# Mutating a minibinder against triosephosphate isomerase

The target is triosephosphate isomerase from Gemmatimonadota.

Target sequence: MNHGPTEAAAVIETFLQRHAARDDRTVIMFPPAISLAAVREHTRERTDVKLGVQNVHTAEKGAFTGEISAGMAADAGASFVLVGHSERRHLFGETDEQTAQKCARVVGAGLTPVLCVGELLEQRERGETETVVLAQLRAGVSQLAVGDVRTMLVAYEPVWAIGTGRTATPADATAVHRVIREALRERVGASALDIPILYGGSVNASNAAALLAADQVDGLLVGGASLEPVGWASICGA

Starting binder: GRRRRDDEAIRRFLRRIIEELLRVIDRIDERLEYYRRRYRRGGGDDPDLLAKIRAAELLLEFLEAIVRILRRFVNRNIIV

All structures and binding changes described here are computed predictions, and none comes from a lab measurement.

## Trial 1: D26N/R68V

D26N/R68V is predicted to diminish binding relative to the starting binder, which serves as the parent until a variant beats it. In the parent, D26 on the first helix hydrogen bonds to the backbone of target A190, and R68 on the second helix forms a salt bridge with target D215. Asparagine can still hydrogen bond but has no charge, while valine cannot form a salt bridge. The variant has no reliable modelled pose, and either mutation could be responsible.

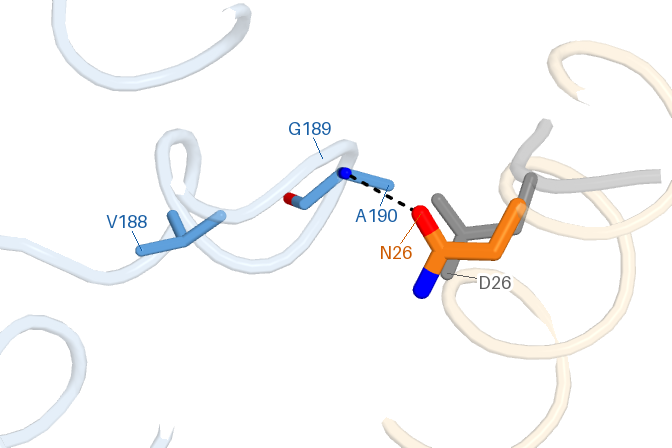
D26N beside target V188, G189 and A190, with the old side chain in gray, the new one in orange and target residues in blue. These views use one predicted model apiece and draw its polar contacts as dashes; some don't hold up in repeat predictions, and the text doesn't count them.

## Trial 2: D26H/E64N/R71E/R76D

This set underperforms the parent in silico by a wide margin. Besides D26, it replaces E64, which pairs with target R185, and two well-connected arginines. Binder R71 forms salt bridges with target D194 and D218, while binder R76, in the loop before the final strand, hydrogen bonds to the backbone of target R22, D23 and R25.

The complex cannot be modelled with confidence. Reversing both arginines' charges plausibly brings repulsion from the nearby target aspartates, but none of the four mutations is isolated.

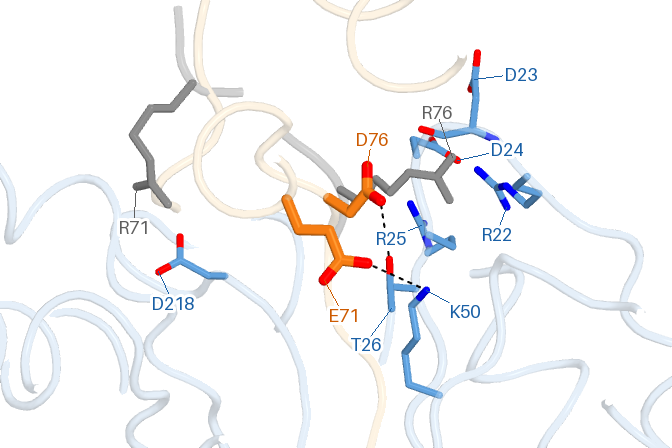
R76D and R71E, shown with target R22, D23, D24, R25, T26, K50 and D218.

## Trial 3: I78E/I79T

Predicted affinity is far lower with I78E/I79T. Both residues lie in the binder's C-terminal strand, which makes backbone hydrogen bonds with target T26 and I28 on one side and D218 and L220 on the other. Binder I78 packs against target I28, L153, P196 and L198, and binder I79 against target L212, L220 and C236.

No dependable pose emerges. Burying a carboxylate among hydrophobic side chains is costly, and threonine offers less nonpolar surface than isoleucine, so the pair probably suits this site poorly.

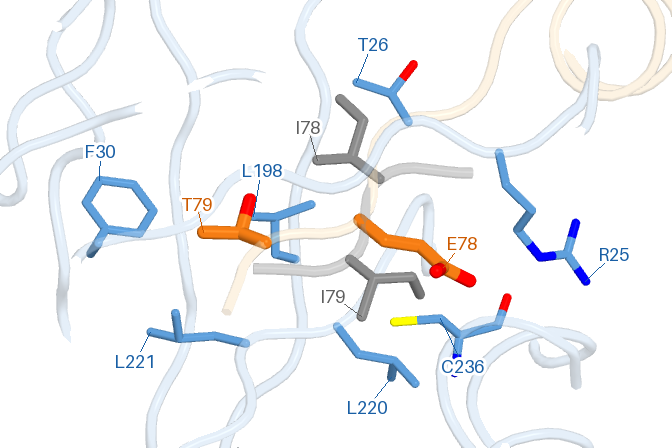
I79T and I78E among target R25, T26, F30, L198, L220, L221 and C236.

## Trial 4: G1S

G1S leaves predicted binding essentially unchanged. Neither glycine nor serine at the binder's N-terminus makes a lasting contact with the target. Elsewhere, binder R72 loses its hydrogen bond to the backbone of target A213, at no evident cost. The parent stays as it is.

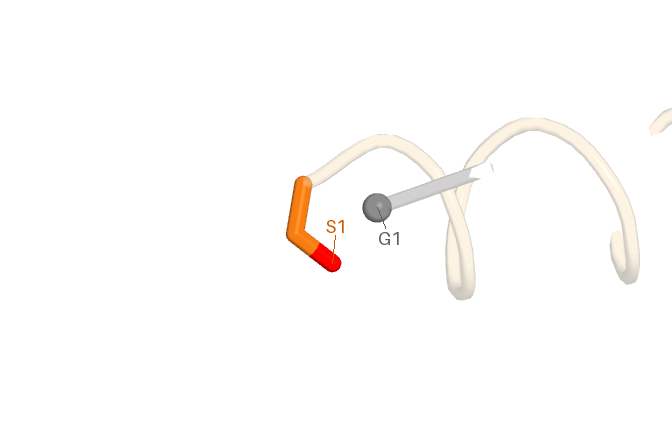
G1S, with no target residue near enough to be drawn.

## Trial 5: I25W

The calculation disfavors I25W. Binder I25, on the first helix, rests against the small side chain of target A190. With tryptophan there, the binder's placement becomes uncertain. A reasonable inference is that the indole ring is too bulky for the spot where this helix meets the target.

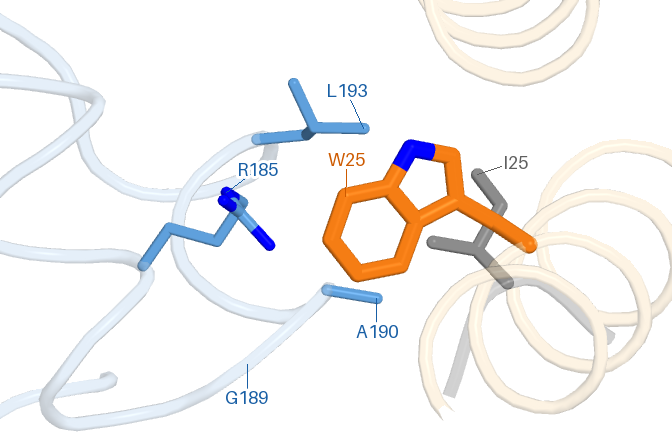
I25W with target R185, G189, A190 and L193.

## Trial 6: L22M/R72V

L22M/R72V performs about as well as the parent in silico and is not kept. On the first helix, methionine preserves leucine's packing against target A190 and L193 and also reaches target D194. On the second, valine gives up R72's hydrogen bonds to the backbone of target L212 and A213 and finds no steady partner. Either those bonds contribute little or the methionine offsets their loss.

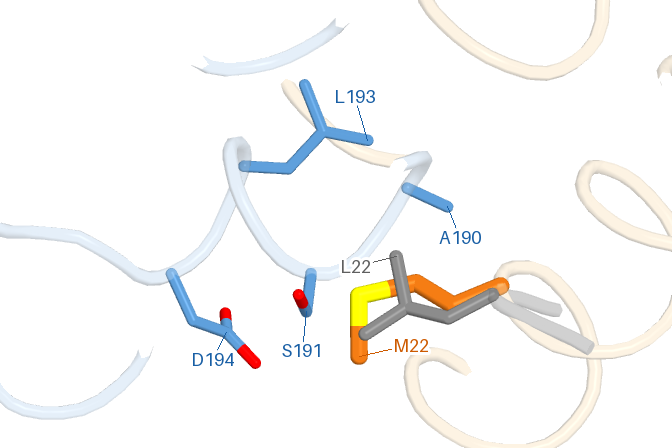
L22M next to target A190, S191, L193 and D194.

## Trial 7: L22A/D29E/R68P/I78M

This combination is far inferior to the parent by the score, and it yields no trustworthy pose. L22A shortens a side chain that covers target A190 and L193, D29E lengthens a salt-bridge partner of target R185, and I78M alters the strand's hydrophobic packing. R68P removes the salt bridge to target D215 and puts proline inside the second helix. Proline lacks the backbone NH that a helix needs, which makes it a natural suspect, though the trial cannot single it out.

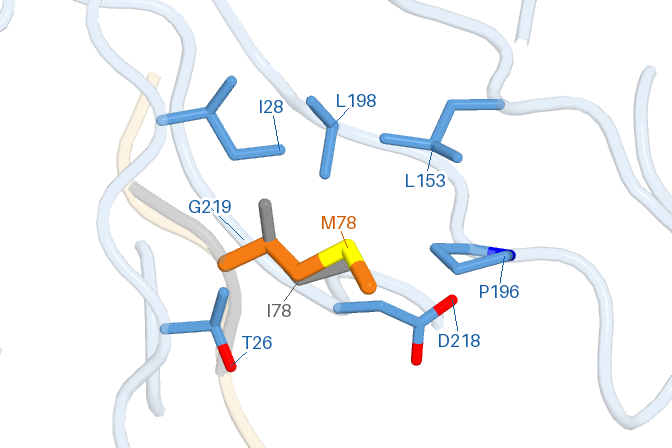
I78M among target T26, I28, L153, P196, L198, D218 and G219.

## Trial 8: D26M

With D26M alone, predicted affinity is lower. Methionine cannot reproduce aspartate's hydrogen bond to the backbone of target A190, and the binder no longer settles into a well-defined position. Since nothing else changes, the aspartate itself appears to matter, perhaps by pinning the first helix in place. That may also account for part of the losses with D26N and D26H.

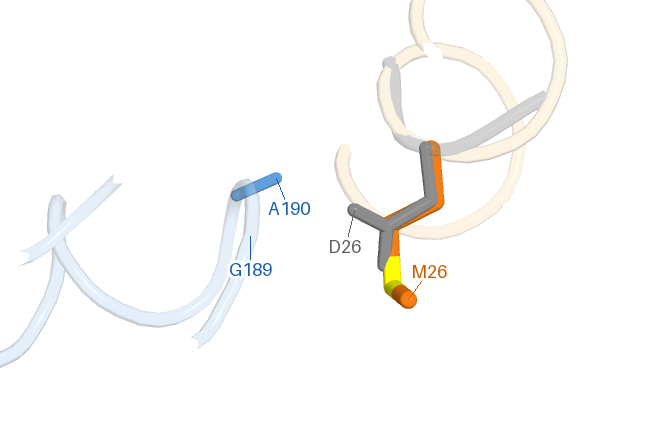
D26M near target G189 and A190, with the variant laid onto the parent's pose.

## Trial 9: R72K

R72K makes no appreciable difference to the calculation, so the parent is retained. Lysine hydrogen bonds to the backbone of target A214, whereas arginine reaches L212 and A213. Together with trial 6, this suggests that binder position 72 is tolerant and that its exact backbone partner matters little.

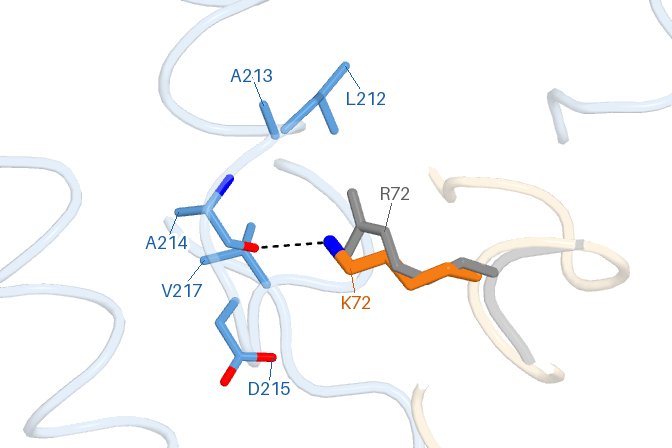
R72K beside target L212, A213, A214, D215 and V217.

## Trial 10: E64W

E64W is predicted to diminish binding sharply. Binder E64 both packs against target R185 and forms a salt bridge with it. Tryptophan can stack on arginine in principle, but here the model finds no convincing arrangement. The lost charge, the added bulk or both could explain this. E64N in trial 2 also removed the charge, though alongside other mutations.

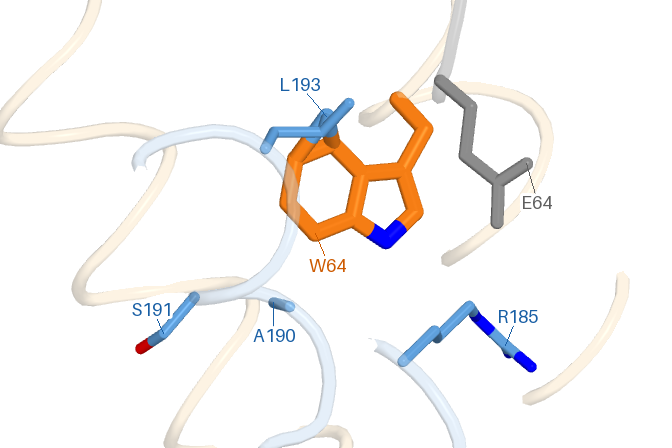
E64W with target R185, A190, S191 and L193.

## Trial 11: L22W/D26M

L22W/D26M underperforms the parent in silico. It places a large ring where leucine meets target A190 and L193 and again removes D26's hydrogen bond to target A190. The pose is unresolved. D26M gives a similar result by itself, so all we learn about L22W is that it does not rescue that mutation.

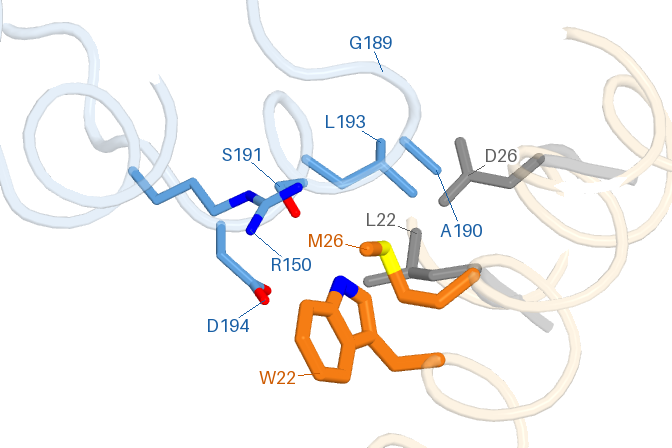
L22W and D26M, shown with target R150, G189, A190, S191, L193 and D194.

## Trial 12: D29E/R68N/N75G/I78M

These four mutations come out level with the parent by the score and are not carried forward. Binder E29 keeps the salt bridge to target R185. Binder N68 loses the one to target D215 and only grazes target L193 and Q216, while N75G swaps a faint contact with target D194 for one with target D24. Binder M78 keeps the strand's backbone bonds and its packing on target L153 and P196, but not on I28 or L198.

D29E and I78M are thus tolerated here, which points toward L22A or R68P as the trouble in trial 7. The salt bridge to target D215 also looks dispensable.

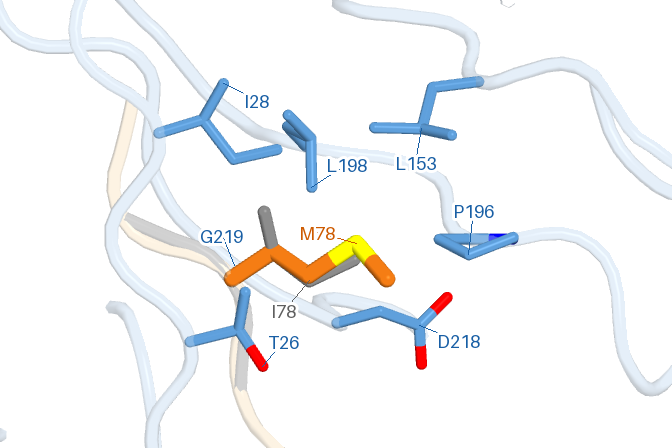
I78M surrounded by target T26, I28, L153, P196, L198, D218 and G219.

## Trial 13: N77K

N77K is predicted to boost binding, and the variant becomes the new parent. At the start of the binder's strand, lysine preserves the backbone pairing with target D24 and T26 and the packing on target R25 and L212. It trades asparagine's hydrogen bonds to target R25 and the D218 backbone for bonds to the backbone of target L212 and V217, and it packs against D218. Binder R72 also gains a bond to the backbone of target A214.

The likely advantage is reach, since lysine can carry a positive charge to the carbonyl oxygens in this stretch of the target.

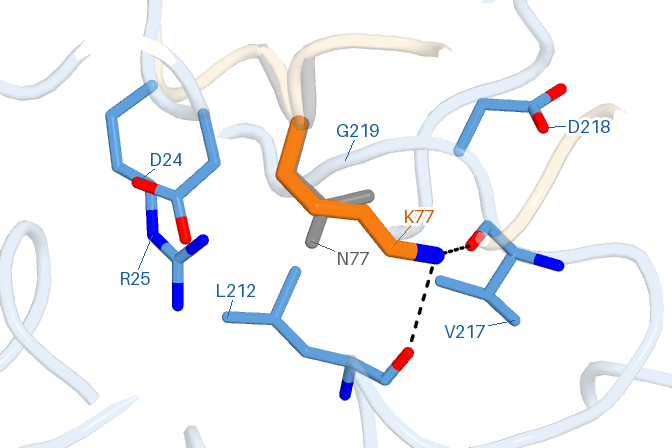
N77K with target D24, R25, L212, V217, D218 and G219.

## Trial 14: I18K

Added to the N77K parent, I18K is favored by the calculation and is kept. Isoleucine at this position on the first helix has no steady contact with the target. Lysine packs against target D194 and forms a salt bridge with it, which probably explains the gain. Binder R72's recent bond to target A214 disappears, another sign that it counts for little.

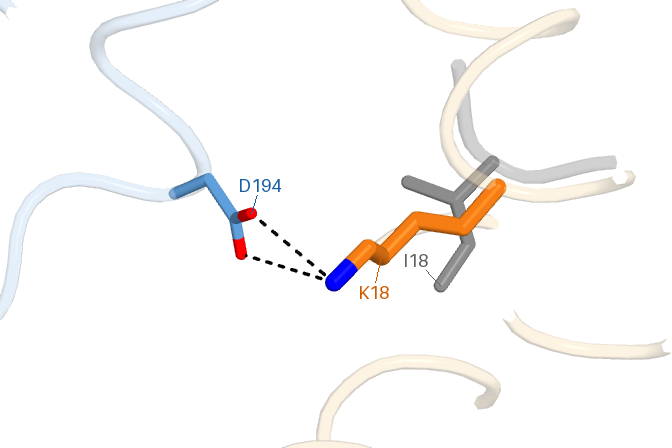
I18K and target D194.

## Trial 15: R3F/L60A/R76P/V80M

This variant outperforms the I18K/N77K parent in silico, and all four mutations are carried forward. Binder position 3 has no lasting target contact before or after, and L60A removes only a marginal one with target R185. Binder P76 still packs on target D24 and R25 but lacks arginine's hydrogen bonds. At the end of the strand, binder M80 keeps valine's backbone pairing with target L220 and V222 and its packing on target I28, F30, L198 and L221, and it additionally reaches target V114.

Methionine may fill the pocket better, and proline may stiffen the loop leading into the strand, but the credit cannot be divided among the four.

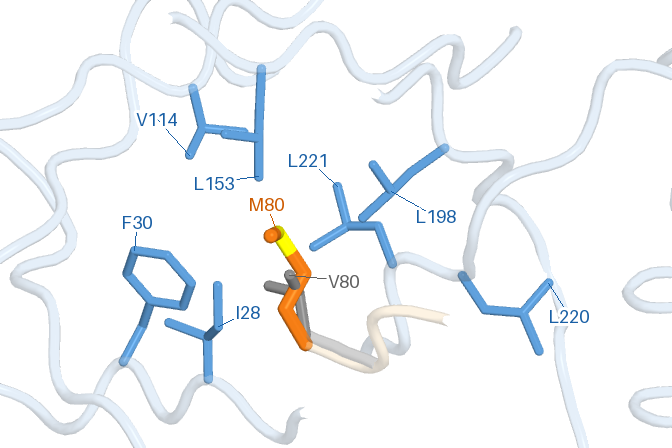
V80M among target I28, F30, V114, L153, L198, L220 and L221.

## Trial 16: L22K/R71V

Predicted affinity is higher with L22K/R71V than for the parent from trial 15, and both mutations are kept. Binder K22 retains contact with target A190, gives up L193 and joins K18 in a salt bridge to target D194. Binder V71 makes only glancing contacts. It loses arginine's salt bridges to target D194 and D218 and its hydrogen bond to the target L193 backbone, and it no longer holds a positive charge near target R181.

In the resulting model, binder R68 bonds to target D218 and the L193 backbone, so K22 and R68 seem to cover R71's former roles. However, R68 now lies near target R181 and binder E19 near target D194, both like-charge pairs, so the contacts do not fully explain the gain.

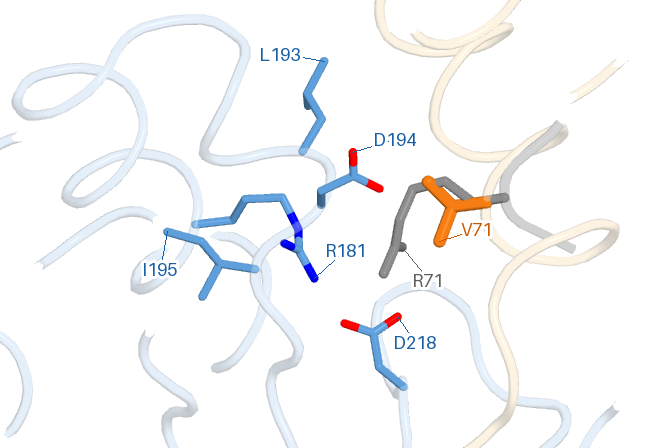
R71V with target R181, L193, D194, I195 and D218.

## The final design

The best design is the trial 16 variant, R3F/I18K/L22K/L60A/R71V/R76P/N77K/V80M relative to the start. It is far superior to the starting binder by the score, and its interface is modelled with confidence.

Final binder: GRFRRDDEAIRRFLRRIKEELKRVIDRIDERLEYYRRRYRRGGGDDPDLLAKIRAAELLAEFLEAIVRILVRFVNPKIIM

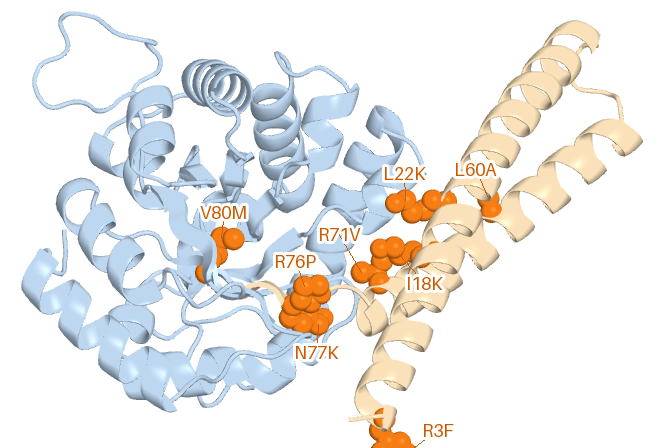
The whole final complex, with the target in pale blue, the binder in pale orange and side chains that differ from the start as orange spheres.

## What this target wants from a binder

The predictions favor a strand at binder positions 77 to 80 that pairs its backbone with target residues 24 to 28 and 218 to 222. Lysine is preferred to asparagine at 77, and positions 78 to 80 suit hydrophobic side chains. The best design has isoleucine at 78 and 79 and methionine at 80, the last introduced as part of a group.

On the helices, the calculation favors aspartate at binder position 26 for the target A190 backbone and acidic residues at 29 and 64 for target R185. Binder I25 and V67 provide compact packing against target A190 and L193. Target D194 is well served by lysine at binder position 18, and by another at 22 when introduced with R71V. Position 72 looks forgiving, and the original arginines at 71 and 76 can be replaced in the right combinations.

The predictions argue against tryptophan at 25 or 64, losing D26, and making the strand's 78/79 pair polar. Proline at 68 and acidic residues at 71 and 76 also deserve caution, although they appear only in combinations.